The target is a nuclear transport factor 2 family protein from Lactobacillaceae.

Target sequence: MSLEELENKQAISEVISKFSALELDVDKQSELFTPDTHIEIFMDGNKVLEANGRQEMKEKFGTLTAEKSYHMNGQQVITLESAEKAIDLHYCKATLIAKDKEGNTTITTNYIRYTDTLVKQEGKWLISNRHQEFVITDTRPFNA

Starting nanobody, numbered sequentially along the chain: EVQLVESGGGLVQAGGSLRLSCVASGINDFSNVLAWYRQPPGNERDWVATINDDPSWEADSVKGRFTVSRDNAKNTLYLQMNSLEPEDTATYYCWDVKHTIWGQGTLVTVSS

Predicted complex (target, then binder):
């Protein structure tokens, strides 16, 4: 593995980690995507949401709120297809505390698999395509 | 046994409106995530709209024309379809995230 390949994989890993570290700050998260990005979300094999471009991403994802969130990234496999294109496969355990429609506090744990296509534009790696699959979702009462 | 039952389809001229309904038999409560899909003749099933309790989202092809909503007291999911186009012709299906069985759907035909 060349130094250039190692530097590119490290930069991509930092983009992915930064996305999760921003938690629910969708405005800042959108800056990690290409302007014309495409995002699809799946549950149980069915598409439940899509967004085209940063503006749609902010509008659609900005409606998802929680009182607390904690995103923990897991396994990551980065494949460099070229010096300017990559595929990133990673997992994330996302925990959310929120109120349901009846005012009860709940804890939701999402086990998410991401397949991201990234491109290098003006020296920056940006997400150009995201397939986000909620593999397991578990919601329980939360007694704080 | 859970069954999802779609209704309200029919023949309508382009520019017209229809309201589709979906009820569940065998349970009293829909889950928090519900969606509509459509299958045009000879094509794959496409996502149309999702509602997660309050917020909702629509596919770009129907944004501004279709509205998804739910009435929890009646355990009913709705799809209000306005400004219908011939490309909206399809069998429409509802879906509940906790129930993966597809019903027969309801046919919408939009004539030019």
């Amino acid at each position: 593995m060349s130094l250039e390949e190692l530097e590119n994989k490290q930069a991509i890993s930092e983009v992915i980690s930064k996305f999760s570290a921003l938690e629910l700050d969708v405005d800042k998260q959108s800056e990690l995507f290409t302007p014309d990005t495409h995002i699809e979300i799946f549950m149980d094999g069915n598409k439940v949401l899509e967004a085209n471009g940063r503006q749609e991403m902010k509008e659609k994802f900005g409606t998802l709120t929680a009182e607390k969130s904690y995103h923990m990234n897991g396994q990551q496999v980065i494949t460099l297809e070229s010096a300017e294109k990559a595929i990133d496969l990673h997992y994330c355990k996302a925990t959310l505390i929120a109120k349901d429609k009846e005012g009860n506090t709940t804890i939701t744990t999402n086990y998410i698999r991401y397949t991201d296509t990234l491109v290098k534009q003006e020296g920056k790696w940006l997400i150009s395509n995201r397939h986000q699959e909620f593999v397991i979702t578990d919601t329980r009462p939360f007694n704080a | 046994e859970v069954q999802l039952v779609e209704s309200g389809g029919g023949l309508v001229q382009a520019g017209g409106s229809l309201r589709l309904s979906c009820v569940a038999s065998g349970i009293n409560d829909f889950s928090n995530v519900l969606a509509w899909y459509r299958q045009p003749p000879g094509n794959e099933r496409d996502w149309v709209a999702t509602i997660n309790d309050d917020p909702s989202w629509e596919a770009d092809s129907v944004k501004g024309r279709f509205t998804v909503s739910r009435d929890n007291a009646k355990n009913t999911l709705y799809l209000q379809m306005n400004s219908l186009e011939p490309e909206d012709t399809a069998t429409y299906y509802c879906w509940d995230v906790k129930h993966t069985i597809w019903g027969q759907g309801t046919l919408v035909t939009v004539s030019s």

All structures and outcomes here come from computer prediction rather than measurement, so real binding may differ.

## Mutant 1: T50N

The binder's T50, in CDR2, rests against target V48 and hydrogen bonds to its backbone. With T50N, predicted association is strongly disfavored relative to the starting design. The mutant has no reliable docked position. Asparagine can still form hydrogen bonds, but it probably cannot match the short reach and methyl group that let threonine both bond to and pack against this strand.

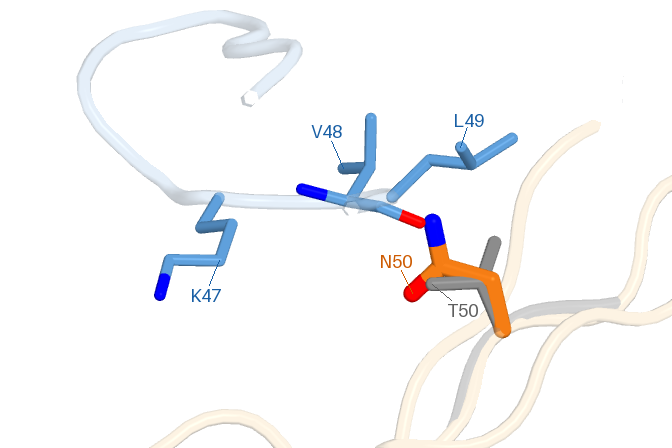
T50N laid onto the earlier design's pose near target K47, V48 and L49, with the old side chain in gray, the new one in orange and target residues in blue. Only one of the repeated predictions is pictured each time, with dashes for its possible hydrogen bonds; the description keeps to bonds found in a majority of the models.

## Mutant 2: P55G

P55, in the binder's CDR2, only grazes target T63. Predicted affinity after P55G turns out much lower, and the complex cannot be placed with confidence. So small a contact hardly explains the loss. More likely, proline holds the loop in shape and glycine leaves it too flexible.

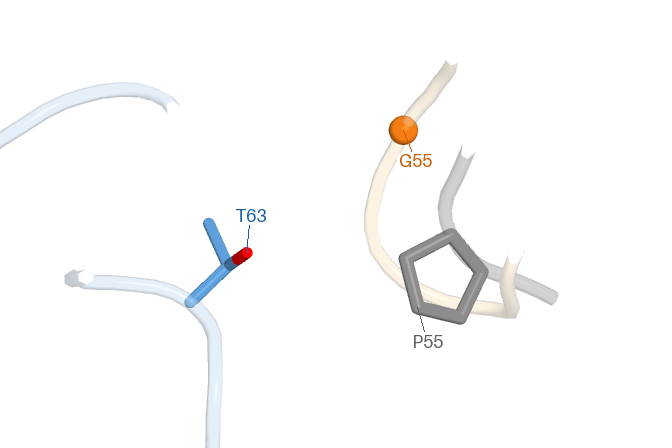
P55G beside target T63.

## Mutant 3: T50W

T50W puts the largest side chain in place of the binder threonine that packs and hydrogen bonds at target V48. The mutation is predicted to impair binding severely. No dependable pose emerges, which suggests there is no room for an indole ring so close to the target's strand.

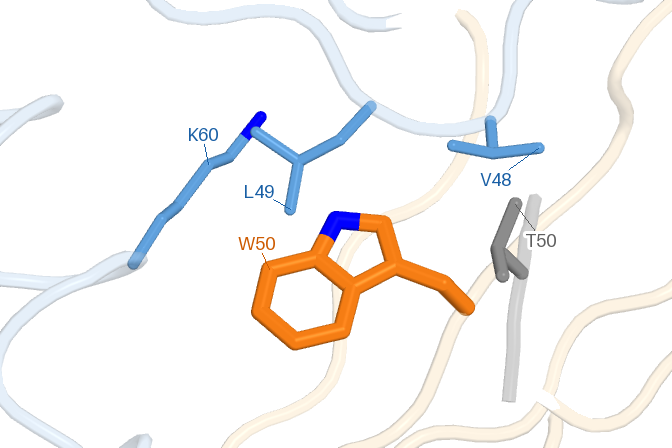
T50W with target V48, L49 and K60.

## Mutant 4: N52W

The binder's N52, in CDR2, makes only glancing contact with target L64. Expected affinity for N52W is improved. The tryptophan packs against target I41, M43, L64 and F134, and binder W95 also reaches M43. Binder D53 loses its packing on target K101, and binder W57 and E58 lose hydrogen bonds to target K60. Covering a hydrophobic patch that asparagine left largely unused plausibly outweighs those losses. N52W is carried forward.

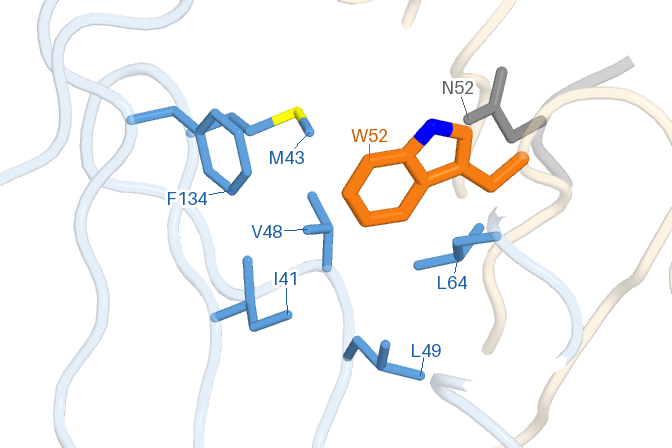
N52W among target I41, M43, V48, L49, L64 and F134.

## Mutant 5: W52M

W52M replaces the binder's new tryptophan, which lies on target I41, M43, L64 and F134, with a flexible hydrophobic chain. Modelled association is on par with the best design so far. Methionine merely brushes L64, and binder P55 leaves target T63. However, binder D53 regains target K101, W57 regains its hydrogen bond to the target K60 backbone, and binder D60 forms a salt bridge with that lysine. These gains may offset the lost packing. W52 stays.

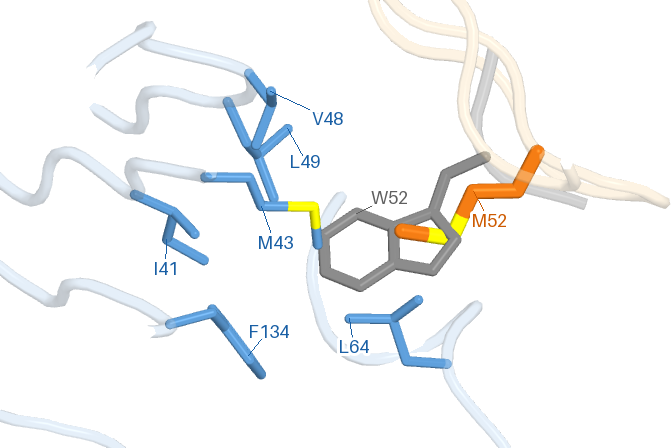
W52M among target I41, M43, V48, L49, L64 and F134.

## Mutant 6: F30K

F30, in the binder's CDR1, has no consistent contact with the target. Computed affinity following F30K is far lower. The lysine makes no steady contact either, while binder W95 shifts from target V48 to D44. The contacts do not account for a drop this large. Phenylalanine may support the nanobody's own loop structure in a way a charged side chain cannot.

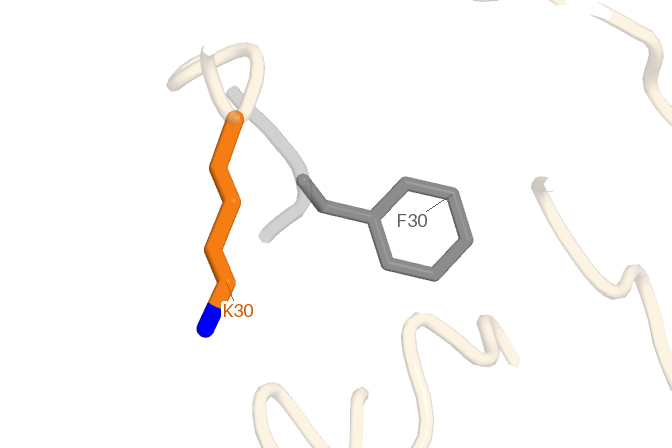
F30K, with no target residue close enough to be drawn.

## Mutant 7: V97L

The binder's V97, in CDR3, sits against target M43. Lengthening it by V97L is predicted to weaken binding. Leucine touches the same methionine, so the contacts offer no clear explanation. The shorter, β-branched valine may simply fit the space or the local backbone better.

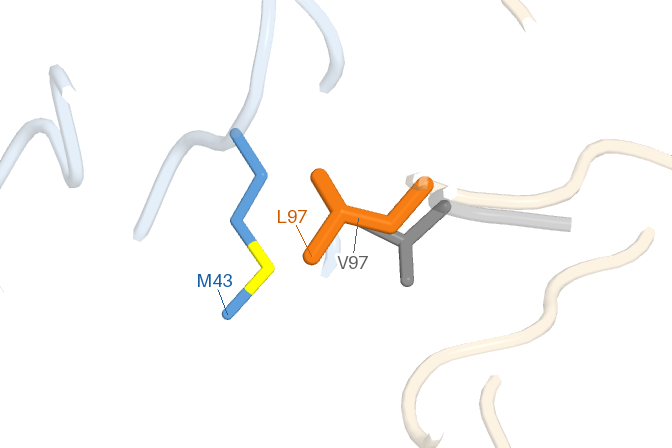
V97L next to target M43.

## Mutant 8: W95L

W95, in the binder's CDR3, spans target M43, N46 and V48. Predicted affinity for W95L is reduced. Leucine keeps only N46, and packing is also lost between binder Y37 and target N46, W52 and target L64, and P55 and target T63. Binder W47, W57 and E58 gain hydrogen bonds to the target, but these apparently do not compensate. The broad ring seems to help seat the whole interface.

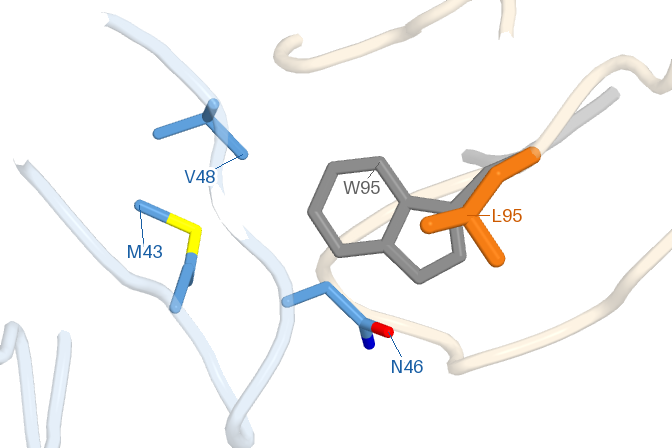
W95L with target M43, N46 and V48.

## Mutant 9: V33Y

V33, in the binder's CDR1, is another residue that leans on target M43. For the binder carrying V33Y, predicted association is heavily disfavored relative to the best design so far. No credible binding pose is found. With binder W52, W95 and V97 already gathered around that methionine, a tyrosine probably overcrowds the site.

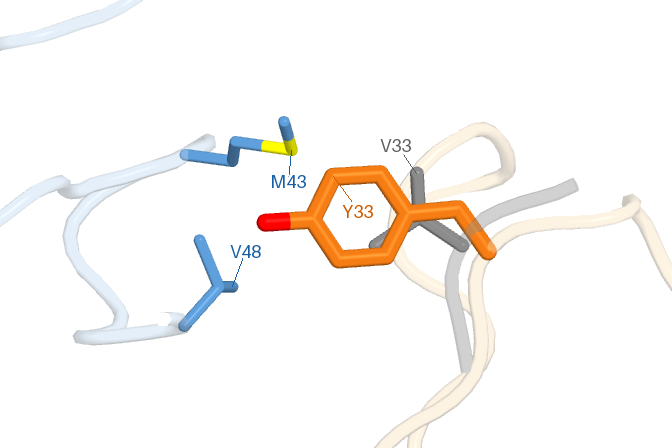
V33Y laid onto the earlier design's pose, near target M43 and V48.

## Mutant 10: W57F

The binder's W57, in CDR2, lies across target L49, K60 and L64. Modelled affinity after W57F turns out higher. Phenylalanine touches the same residues, so the contacts alone do not show why. Its smaller ring may settle more comfortably between the leucines and the hydrocarbon part of the lysine. W57F joins N52W in the best design so far.

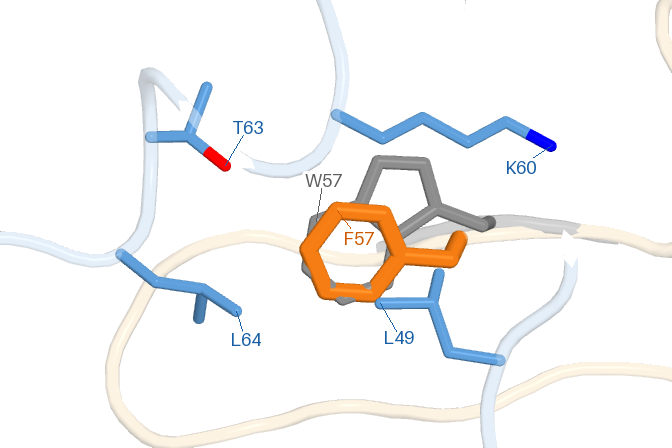
W57F with target L49, K60, T63 and L64.

## Mutant 11: T100K

T100, in the binder's CDR3, just skims target D44. T100K is predicted to improve binding. The lysine packs against D44, and binder W95 moves from target V48 to D44 as well. A longer, positively charged side chain plausibly suits this acidic loop residue, although no salt bridge appears in this mutant. T100K is kept alongside N52W and W57F.

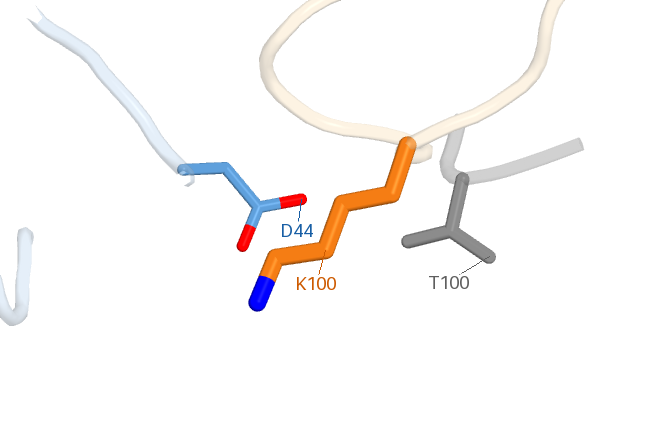
T100K beside target D44.

## Mutant 12: S31G

The binder's S31, in CDR1, makes no lasting contact with the target. Expected affinity for S31G is essentially unaltered. Glycine also stays clear of the target, and a salt bridge that appears between binder K100 and target D44 brings no evident gain. The serine side chain seems to matter little, and the mutation is not adopted.

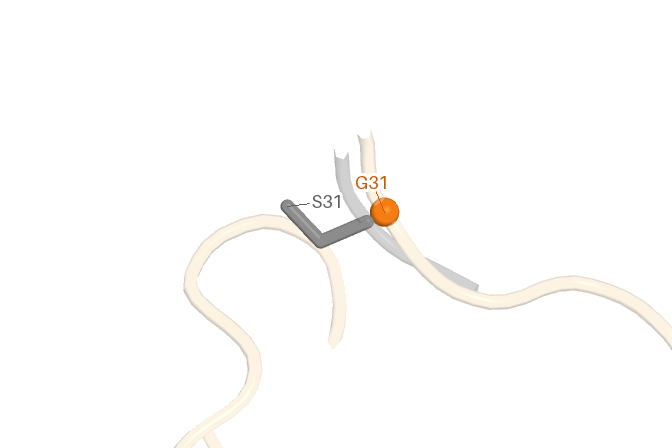
S31G, with no target residue near enough to be shown.

## Mutant 13: A59S

A59, in the binder's CDR2, lightly touches target E50. With A59S, computed association is about level with the best design so far. Serine's contact with E50 is just as faint, so the added hydroxyl seems to find no useful partner. The alanine is retained.

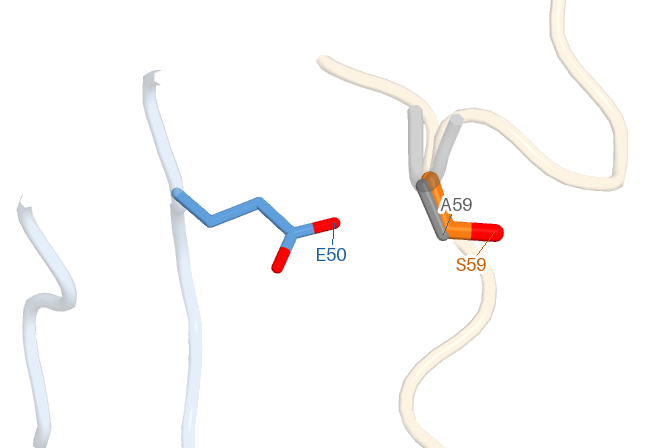
A59S near target E50.

## Mutant 14: P55I

In the best design so far, binder P55 packs against target T63. Predicted affinity following P55I is lower. Isoleucine keeps that contact, so lost packing is an unlikely cause. Together with the glycine mutant, this suggests that proline's restraint on the CDR2 backbone matters, and that a hydrophobic side chain only partly stands in for it.

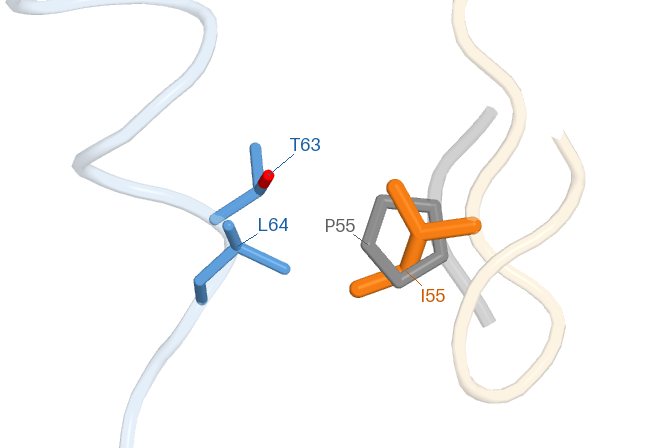
P55I with target T63 and L64.

## Mutant 15: D53T

The binder's D53, in CDR2, now has only a marginal contact with target K101. D53T is predicted to damage binding badly. Threonine has no steady target contact, and the neighboring binder W52 loses target I41 and F134. Aspartate may shape the turn that presents the tryptophan, and its charge may also suit the nearby lysine.

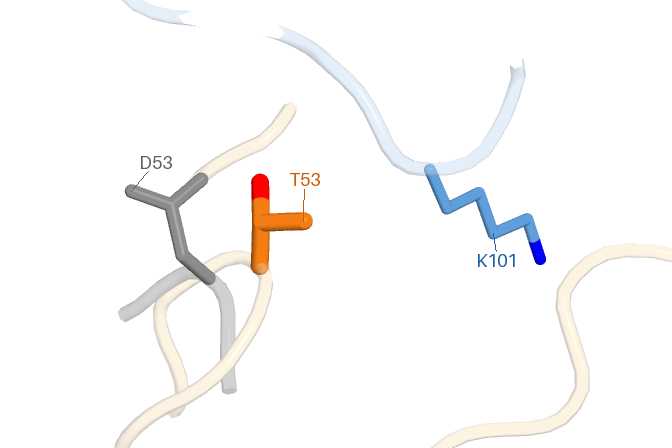
D53T near target K101.

## Mutant 16: T50Y

T50Y tries a ring bearing a hydroxyl in place of the binder threonine that packs on target V48 and bonds to its backbone. Modelled affinity is severely compromised, and the mutant has no trustworthy pose. Tyrosine's hydroxyl probably sits too far out to replace threonine's. Asparagine, tryptophan and tyrosine all fare poorly here, which points to a tight site suited to a short, branched side chain.

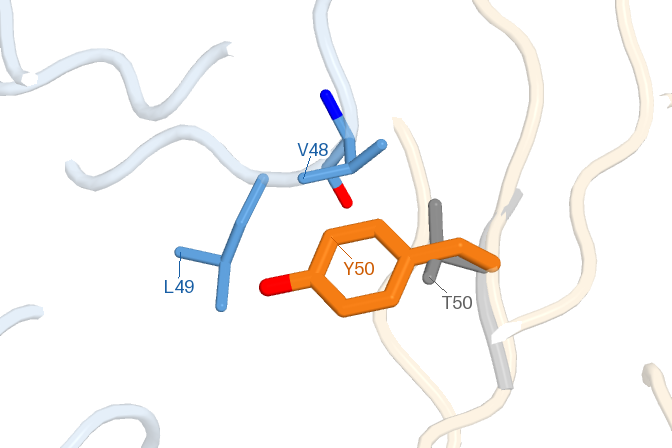
T50Y laid onto the earlier design's pose, near target V48 and L49.

## Mutant 17: F57N

Binder F57 covers target L49, K60 and L64. For the binder carrying F57N, predicted association falls far below that of the best design so far. Asparagine still touches L49 and K60 but not L64, and binder W52 loses L64 too. A new backbone hydrogen bond between binder D60 and target E50, and a salt bridge between binder K100 and target D44, do not rescue it. A small polar group likely leaves exposed a hydrophobic surface that either aromatic ring can cover.

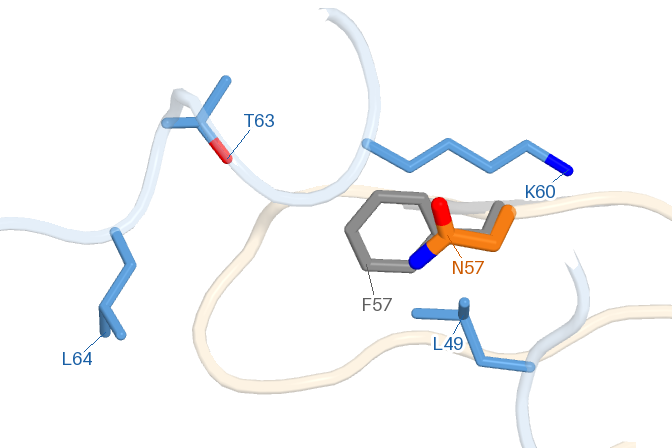
F57N with target L49, K60, T63 and L64.

## Mutant 18: E58Y

E58, in the binder's CDR2, is only just in contact with target K60. Computed affinity after E58Y is roughly unchanged, and tyrosine touches K60 no more firmly. Binder D60 loses its hydrogen bond to target N52, while binder R70 is no longer close to the like charge of target K101. These changes may cancel, and the side chain at 58 itself seems to contribute little. E58 stays.

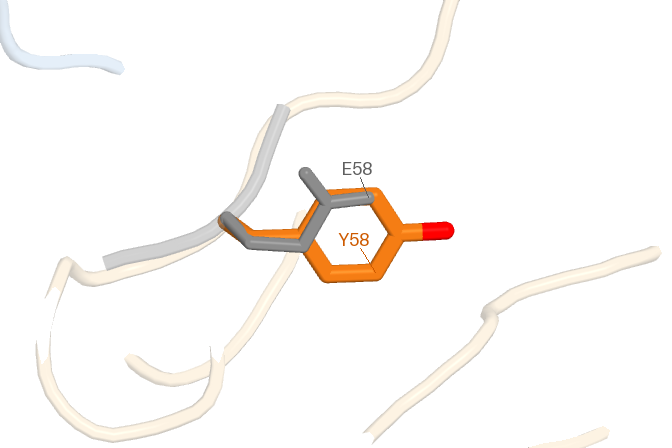
E58Y, with no target residue within drawing range.

## The resulting design

The best design overall is N52W/W57F/T100K. It is predicted to bind far better than the starting nanobody, with a confidently modelled interface.

Final sequence: EVQLVESGGGLVQAGGSLRLSCVASGINDFSNVLAWYRQPPGNERDWVATIWDDPSFEADSVKGRFTVSRDNAKNTLYLQMNSLEPEDTATYYCWDVKHKIWGQGTLVTVSS

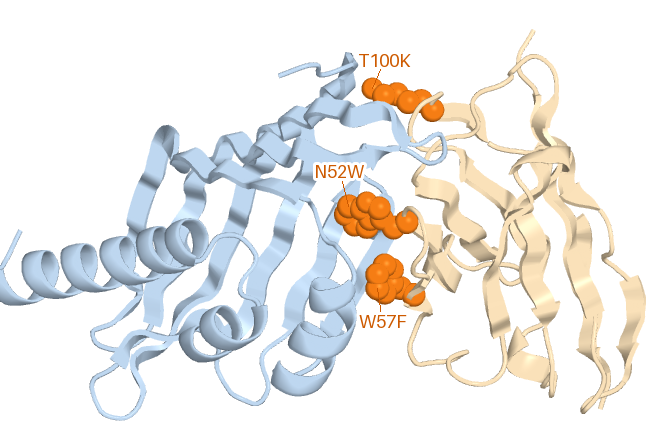
The final complex, with the target in pale blue, the binder in pale orange and the N52W, W57F and T100K side chains as orange spheres.

## What the target wants

The predictions favor a binder that lies along the target's N46 to E50 strand and covers the hydrophobic surface beside it. Framework Y37, W47 and W102 of the binder line that strand, though none was mutated. Binder T50 holds target V48 by packing and a backbone hydrogen bond, and is best left as threonine.

Binder position 52 favors a large hydrophobic side chain. Tryptophan reaches target I41, M43, L49, L64 and F134 in the final design, and methionine does about as well with different contacts. Position 57 favors an aromatic ring over target L49, K60 and L64, with phenylalanine ahead of tryptophan. Around target M43, the preferred arrangement is a broad tryptophan at binder 95 with compact valines at 33 and 97. Lysine at binder 100 suits target D44.

The predictions argue against extra bulk at binder 33, 50 and 97, a smaller side chain at 95, and a small polar one at 57. They also favor keeping binder F30, D53 and P55, which touch the target little or not at all but may hold the loops in shape. Binder positions 31, 58 and 59 tolerate the changes tried, with no predicted gain.